Side-chain requirements of a minibinder against a bacterial SpoU-type tRNA/rRNA methyltransferase

Target sequence: MAQVELRFVLNRPRSSQNIGAAARALANTGAGALWVVEPLGFDRAQAAKLAAGADEILERMRVVRTLDAALGDCLDVVMTTGRTVAGALTPEQTAARLLSQPGTCALVFGDEVRGLTNRDLQRAAAVATIPTAHKSSLNLAQAVLVFGYEILKARAIATIPEAPAEPQADERLLSLLRDRARGLLLASGFLNPQQPDLVLEELVSLLRRARPSRREVELLLAAIAQLERMS

Starting binder sequence: MDGLSSKELFTLATYIFLFAILLYLAFKVAKNYKNIGNIKGYKQEKKDAKELLKNFIKFFENFLKKLKKKKKKKS

The two are predicted to dock like this:
């Protein structure tokens, strides 16, 4: 029986101490595994200062070079932002969503200074924000704790999700579809060859938000192959 | 479809395919927001879908203009 596996992905974190504090938040909530993408100089001793009780989380932490390496096998990707975004999920809604099906899912956090870029957010299947009373933003570890706590709460009352009849496409398969669609849409004249990725990324963002099944993506790939034979 | 070149048929088939897929995906995204009760997200996705449809119609009209020009020169 498949289980829900959650990755808490920190994209380009700048502070080893914040990585350690995030690890502590995950140890306290049991919410998921810690993944770090392209950290700005990781110092384990500095991380350990704020990671009391989280040695296992830090020992099992994955460090990768790209978001693709962290997200490729994920069936759902929720990205966080401090900005107001229409339709953004609350932490409670995020927890319910991430626990709704078995498999690997990711919750992605940006760096302490700039957060996630607009380009990063376009890769999200959904966007989440933490409501605050004022304009102040939470630091990275506080944000991890808020989402981790909601996941802890949701697991206390959650039923074990049934595997869906049609498994979801992972990010690796969606990226393959993007690459094949790019070629087709350039060849047909739909994309502007001087700026093809502007429109392509909007189309791919829609695709990611739709959360298509693996079979749906495979059928789309087969249809693209057939259209390419007409060219 | 008499008179269409292989390239024109390819372009037409691709545009029809793209239109059908975009409508399906937009509907699926909006339905996802409606199912969780996220009214702001649902309204935003409907607005985005309407904009996408307008853009597709504009591309299709330009394609038809190009076909009219070629037909006029051939006759």
């Amino acid at each position: 029986m498949a289980q829900v596996e959650l990755r808490f992905v920190l994209n380009r974190p700048r502070s080893s101490q914040n990585i350690g504090a995030a690890a502590r938040a995950l140890a306290n909530t049991g919410a998921g595994a810690l993944w770090v993408v392209e950290p700005l100089g990781f110092d384990r001793a500095q991380a350990a200062k704020l990671a009391a009780g989280a040695d296992e989380i830090l020992e099992r932490m994955r460090v990768v070079r790209t978001l693709d390496a962290a997200l490729g096998d994920c069936l759902d990707v929720v990205m966080t932002t401090g900005r107001t975004v229409a339709g953004a999920l609350t932490p409670e809604q995020t927890a319910a969503r991430l626990l709704s099906q078995p498999g690997t899912c990711a919750l992605v956090f940006g760096d302490e200074v700039r957060g996630l870029t607009n380009r990063d957010l376009q890769r999200a299947a959904a966007v989440a924000t933490i409501p605050t009373a004022h304009k102040s933003s939470l630091n990275l570890a506080q944000a991890v704790l808020v989402f981790g706590y909601e996941i802890l709460k949701a697991r206390a009352i959650a039923t074990i999700p049934e595997a869906p009849a049609e498994p979801q496409a992972d990010e690796r398969l969606l990226s393959l579809l993007r690459d094949r669609a790019r070629g087709l849409l350039l060849a047909s004249g739909f994309l502007n060859p001087q700026q093809p990725d502007l429109v392509l990324e909007e189309l791919v963002s829609l695709l990611r938000r739709a959360r298509p099944s693996r079979r749906e993506v495979e059928l789309l790939l087969a249809a693209i192959a057939q259209l390419e034979r007409m060219s | 479809m008499d008179g269409l070149s292989s390239k024109e048929l390819f372009t037409l088939a691709t545009y029809i395919f793209l239109f059908a897929i975009l409508l399906y995906l937009a509907f699926k995204v909006a339905k996802n927001y409606k199912n969780i009760g996220n009214i702001k997200g649902y309204k935003q996705e409907k607005k985005d879908a309407k904009e996408l449809l307008k853009n597709f119609i504009k591309f299709f009209e330009n394609f038809l203009k190009k076909l009219k020009k070629k037909k006029k020169k051939k006759s």

The site on this SpoU-type methyltransferase domain protein is largely helical and hydrophobic. The binder's first helix lays F10 against target L184, L227 and M230, F17 against L220 and I224, and L25 against L206 and L207. Target F190 meets both binder helices, R209 and E216 supply charged partners, and the target loop around G87 lies beside the binder's connecting loop. The binder has 75 residues, and all target residues named here carry higher numbers.

All structures and outcomes below come from computation, and no affinity has been measured. Each design is made from and compared with the baseline, the best design so far, which is initially the starting binder.

1. F17E+L25R+A26H alters the first helix, where F17 rests on target L220, A223, I224 and L227, L25 rests on L206, L207 and A210, and A26 grazes L206. Predicted affinity decreases sharply, and the binder can no longer be placed reliably. Burying charges against hydrophobic patches is the likely cost, although the edits cannot be separated.

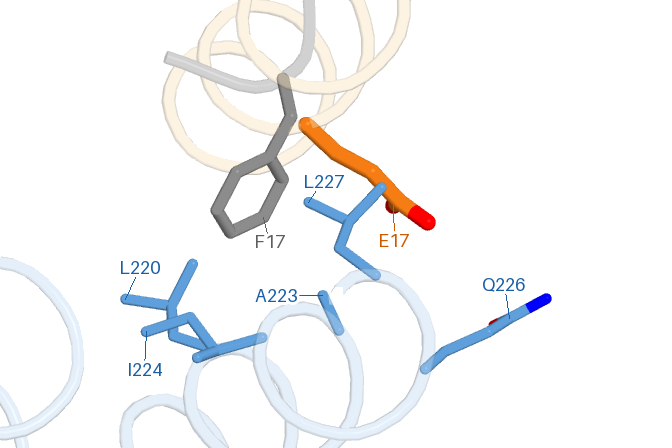
F17E beside target L220, A223, I224 and L227, with the old side chain gray, the new one orange and target residues blue. Only one of the repeated predictions is pictured each time, with dashes for its possible hydrogen bonds; the text goes by what most predictions agree on, which may be fewer bonds.

2. L18Q+L25Y replaces the leucines that meet target F190 and the L206, L207 and A210 patch, respectively. The predicted effect is strongly negative, with no dependable binding arrangement. Glutamine may be too polar for the F190 ring, and tyrosine may fit poorly where leucine sat.

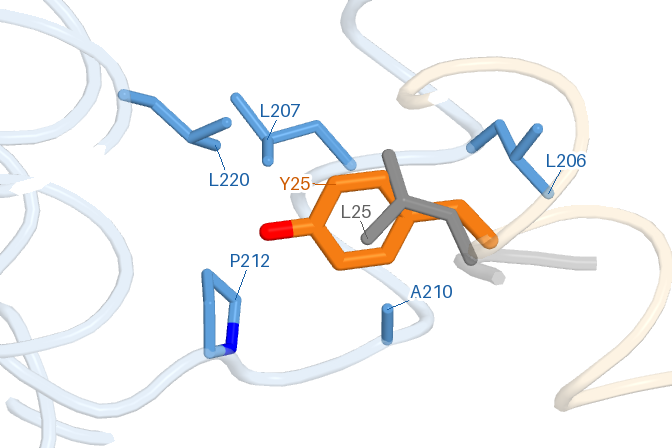
L25Y, overlaid on the baseline pose, near target L206, L207 and A210.

3. A26V+N32V changes two marginal positions in the first helix: A26 brushes target L206, and N32 brushes R209 and A210. Predicted affinity decreases. Neither valine holds a contact, and binder N38 stops packing against target G87. Valine's low helix propensity could be responsible.

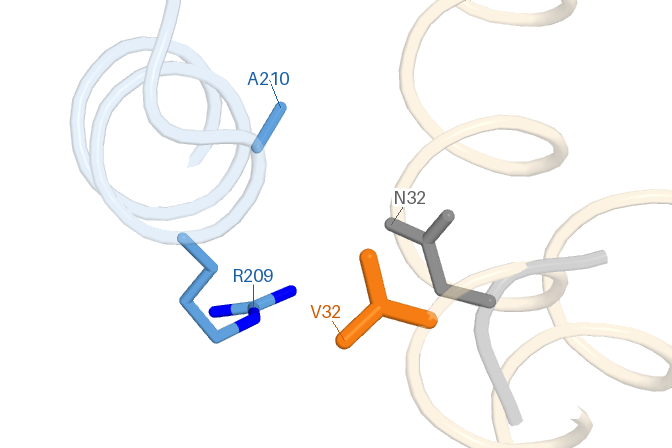
N32V near target R209 and A210.

4. In Y15V+N38T, the original tyrosine lies against target F190, while the loop asparagine packs against G87 and hydrogen-bonds to its backbone. The pair is predicted to weaken binding greatly. Neither replacement engages the target consistently, probably because these short, branched side chains lack the reach.

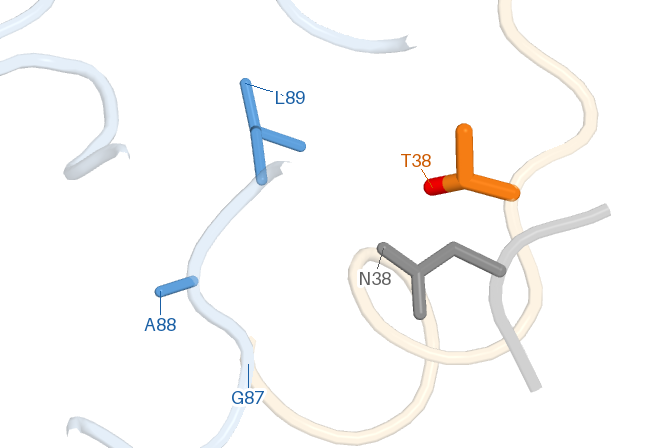
N38T beside target G87, A88 and L89.

5. N38Q+E45S edits the same G87 partner along with E45, which forms a salt bridge from the second helix to target R209. The predicted effect is negative. Q38 still touches G87 and bonds to the A88 backbone, and binder N32 gains a bond to the A210 backbone, but S45 scarcely reaches R209. The lost charge pair plausibly outweighs these hydrogen bonds.

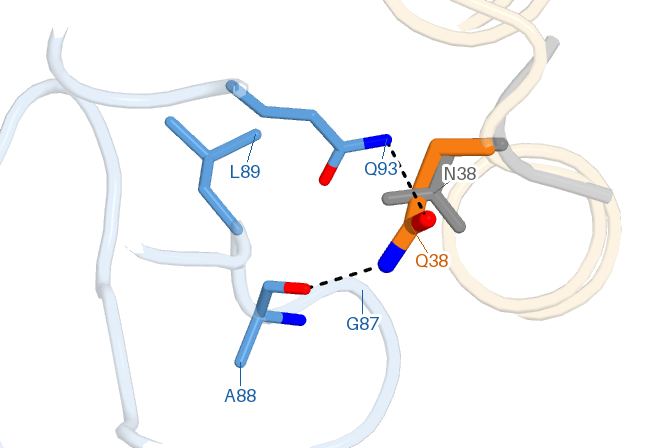
N38Q with target G87, A88, L89 and Q93.

6. F10H+Y24N replaces two aromatics of the first helix. F10 spans target L184, A187, S188, L227, M230 and S231, and Y24 packs against and hydrogen-bonds to E216. Predicted affinity decreases steeply. H10 only skims M230, N24 makes no lasting contact, and the binder shifts: its K7 reaches M230, while T14 leaves L184 and S188 for A223. Histidine may be too polar to secure this end, and asparagine too short for E216.

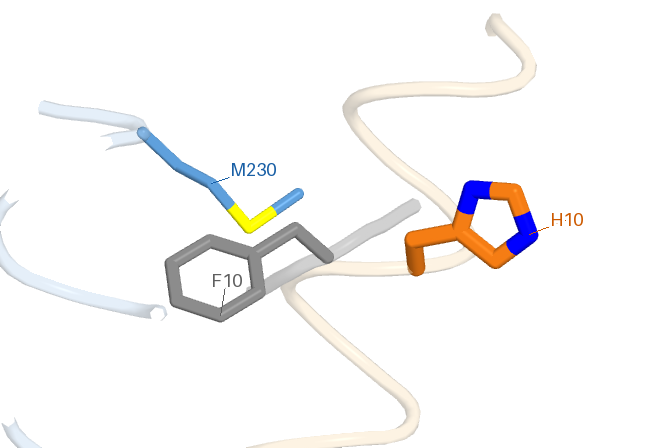
F10H near target M230, with the old binder overlaid on the new pose.

7. A26L+G41L+E45I puts aliphatic side chains at two light contacts, with target L206 and G87, and at the salt bridge to R209. The design is predicted to weaken binding substantially. I45 lies against R209 without pairing its charge, neither leucine finds a steady partner, and binder N38 and Q44 lose their packing on G87 and A86. Both the missing salt bridge and the disturbed loop contacts may contribute.

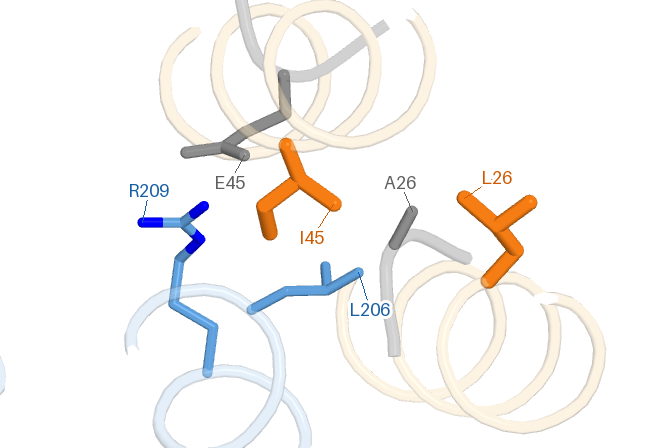
E45I and A26L with target R209 and L206.

8. L22T+N32Q changes a first-helix leucine resting on target L203 and the asparagine at the edge of R209 and A210. Predicted affinity increases, and this design becomes the baseline. Q32 hydrogen-bonds to the A210 backbone. T22 only brushes L203 and L206, while second-helix L52 and F56 now meet L203 and F190. The smaller residue may let that helix settle onto the target, though the new hydrogen bond could also help.

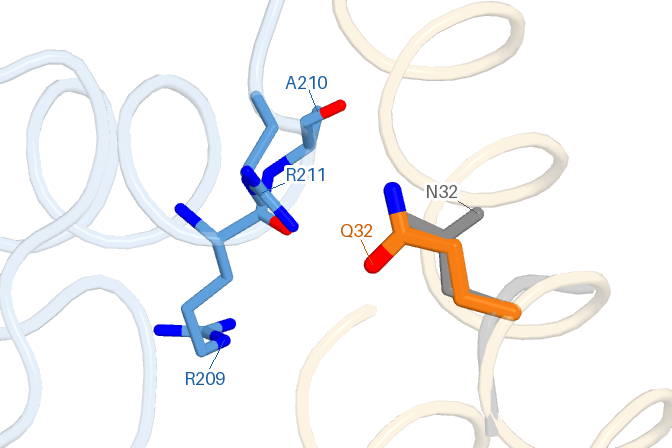
N32Q beside target R209, A210 and R211.

9. K40E+F60L edits the second helix, where K40 grazes target A86 and G87 and F60 has no regular partner on the target. Predicted affinity is essentially unchanged, so the baseline stays. E40 and L60 are as peripheral as their predecessors, which probably explains why even a charge reversal is tolerated.

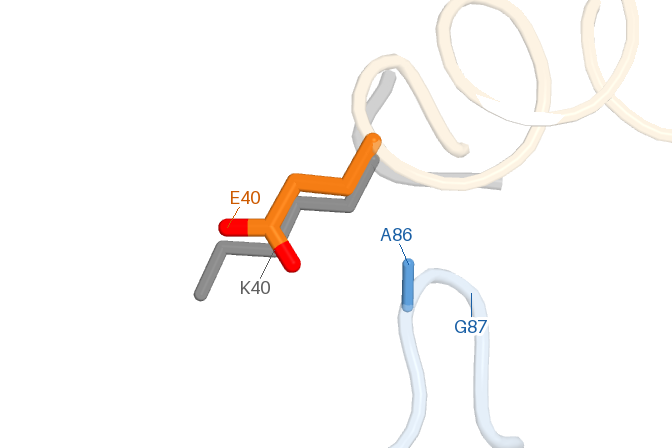
K40E near target A86 and G87.

10. T22L+Y33E restores leucine where threonine skims target L203 and L206, and replaces the first-helix tyrosine lying on G87. The predicted effect is large and negative. L22 regains L203, but E33 has no stable contact, and binder Q44 and F56 lose A86 and F190. The tyrosine ring may hold the target loop, and the reversion may undo part of the second helix's packing.

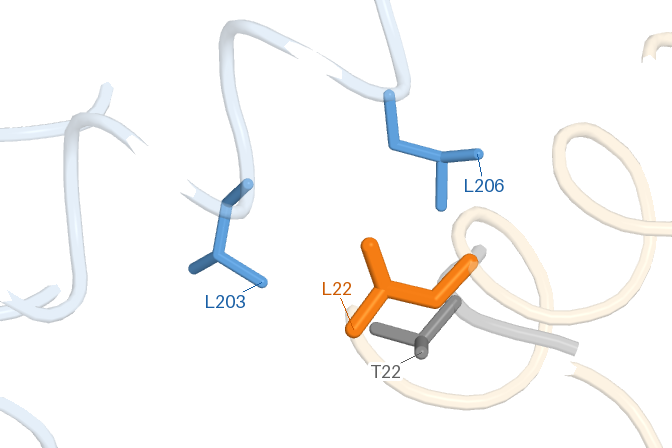
T22L with target L203 and L206.

11. Y33L+G41L+N55W alters Y33, which covers target G87, and second-helix G41 and N55, which lightly touch G87 and E202. Predicted affinity decreases markedly. W55 gains F190 and V199, but L33 disengages and L41 only grazes the target loop. The hydrogen bond from binder N38 to G87 disappears, as does Q44's contact with A86. Added packing elsewhere apparently cannot compensate for loosening this region.

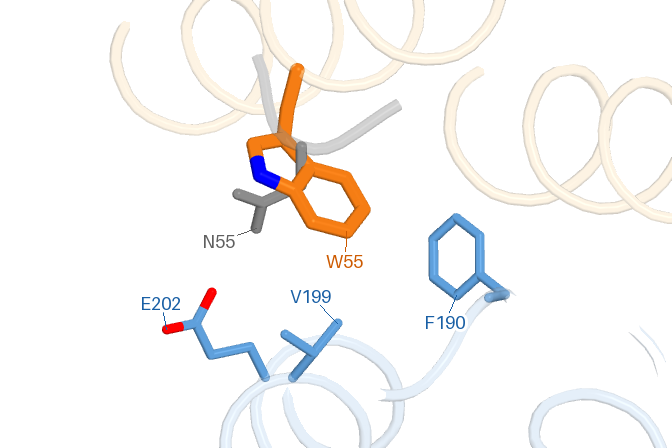
N55W among target F190, V199 and E202.

12. T14V+Q32I makes two first-helix residues nonpolar: T14 sits against target L184 and S188, and Q32 bonds to the A210 backbone. The predicted effect is about neutral, and neither edit is kept. V14, similar in shape to threonine, retains the same neighbors, while I32 packs against A210. The Q32 hydrogen bond therefore seems replaceable, unless opposing effects cancel.

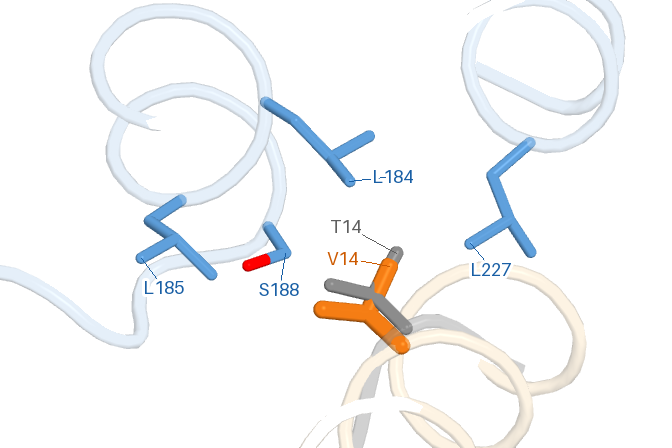
T14V with target L184, L185, S188 and L227.

13. L18R+N38F replaces a leucine contacting target L185 and F190 and the asparagine bonded to G87. These edits are predicted to weaken binding severely, leaving no trustworthy model of the complex. Arginine probably brings charge into a hydrophobic region, and the phenylalanine side chain cannot reproduce the hydrogen bond.

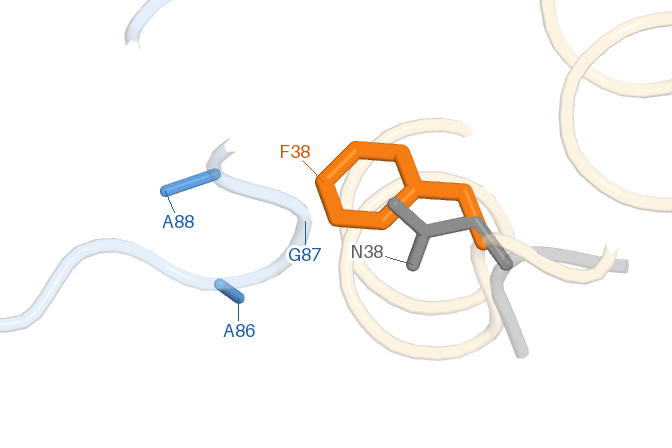
N38F, overlaid on the baseline pose, beside target A86, G87 and A88.

14. T22L+A26K+D48R enlarges residues that make only glancing contact: T22 with target L203 and L206, A26 with L206, and second-helix D48 with R209. A large decrease in predicted affinity follows. L22 and K26 merely skim L206, R48 presses against the similarly charged R209, and binder Y33 loses G87. Electrostatic repulsion is a plausible contributor.

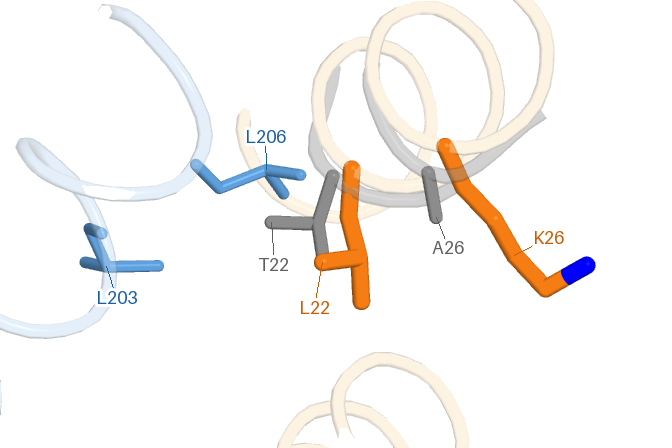
T22L and A26K near target L203 and L206.

15. F10M+F17W+F59M exchanges three phenylalanines: F10 on the target patch around L184, L227 and M230, F17 on L220, A223, I224 and L227, and second-helix F59 on F190. The combination is predicted to strengthen binding and is carried forward as the baseline. Every replacement keeps the same partners, so the contacts do not explain the gain. Flexible methionine and broader tryptophan may fit these surfaces more closely.

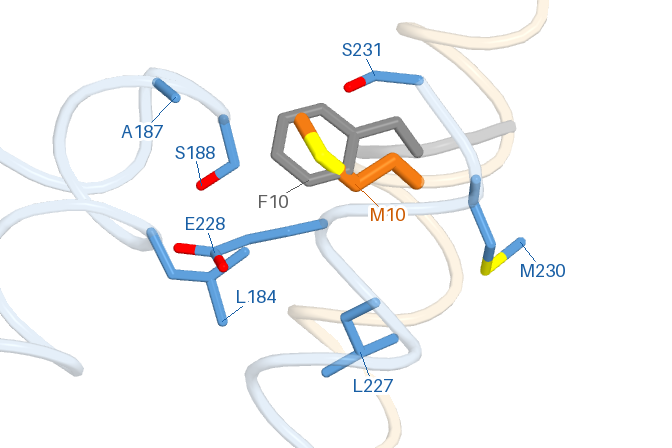
F10M against target L184, A187, S188, L227, M230 and S231.

16. M10F+A26R+V29I reverts the methionine on the target's L184 patch, and changes A26, which grazes L206, and V29, which meets R209 and A210. Predicted affinity decreases. F10 keeps methionine's partners, and R26 and I29 both pack against L206, but R26 sits close to the positive R209. Binder Y24, N38 and Q44 also lose packing. Repulsion may contribute, so this does not establish that methionine is preferable at position 10.

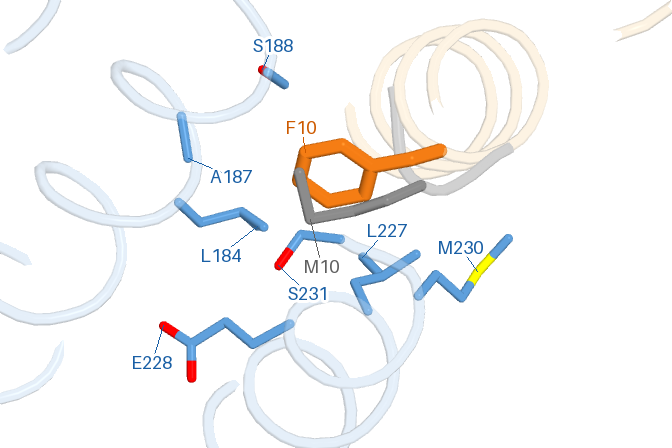
M10F with target L184, S188, L227 and M230.

17. K7Q+L25V+E45Q changes a first-helix lysine brushing target A187 and S231, the leucine on L206, L207 and A210, and the glutamate paired with R209. The predicted effect is strongly negative. Q7 hydrogen-bonds to the A187 backbone and Q45 to R209, but the salt bridge is gone and V25 misses A210. Binder M10 also loses L184 and L227, and Y24 its packing on E216. A shorter anchor and a neutralized charge probably loosen the interface together.

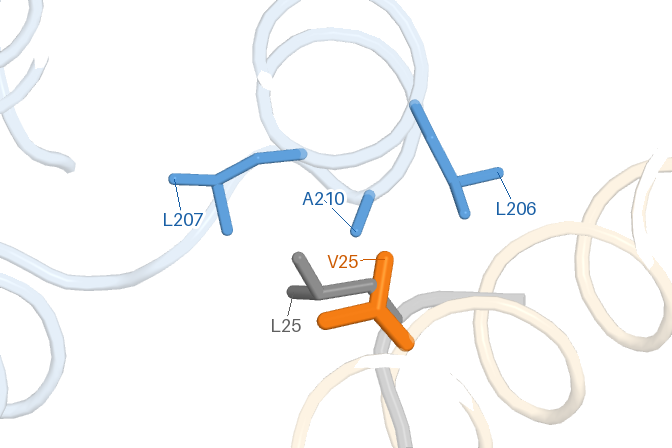
L25V beside target L206, L207 and A210.

The best design overall is design 15, which carries F10M+F17W+L22T+N32Q+F59M. Its predicted affinity is far higher than that of the starting binder, and its interface is modelled with confidence.

Final binder sequence: MDGLSSKELMTLATYIWLFAITLYLAFKVAKQYKNIGNIKGYKQEKKDAKELLKNFIKMFENFLKKLKKKKKKKS

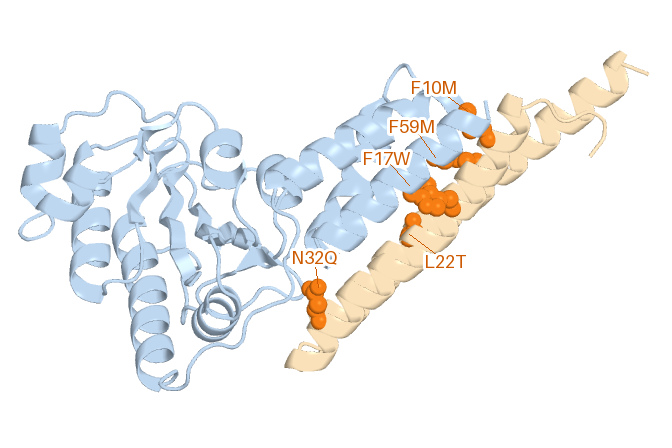
The final complex, with the target pale blue, the binder pale orange and side chains that differ from the start as orange spheres.

The predictions favor a continuous hydrophobic face on the binder's first helix, although edits always come in groups and each positional preference is an inference. That face has methionine or phenylalanine at 10 for target L184, L227 and M230, a large aromatic at 17 for L220 and I224, Y15 and L18 for F190, and leucine at 25 for L206, L207 and A210. The smaller threonine at 22 accompanies added packing from the second helix, whose L52, F56 and M59 cover target L203 and F190.

Around this core, the predictions favor binder E45 paired with target R209, Y24 and K28 facing E216, and Y33 and N38 holding the G87 loop. Binder positions 14, 32, 40 and 60 appear to allow some variation. The changes to avoid are polar or charged residues on the hydrophobic face, added positive charge near target R209, larger residues at binder A26 and G41, and substitutions that give up contact with the target's G87 loop.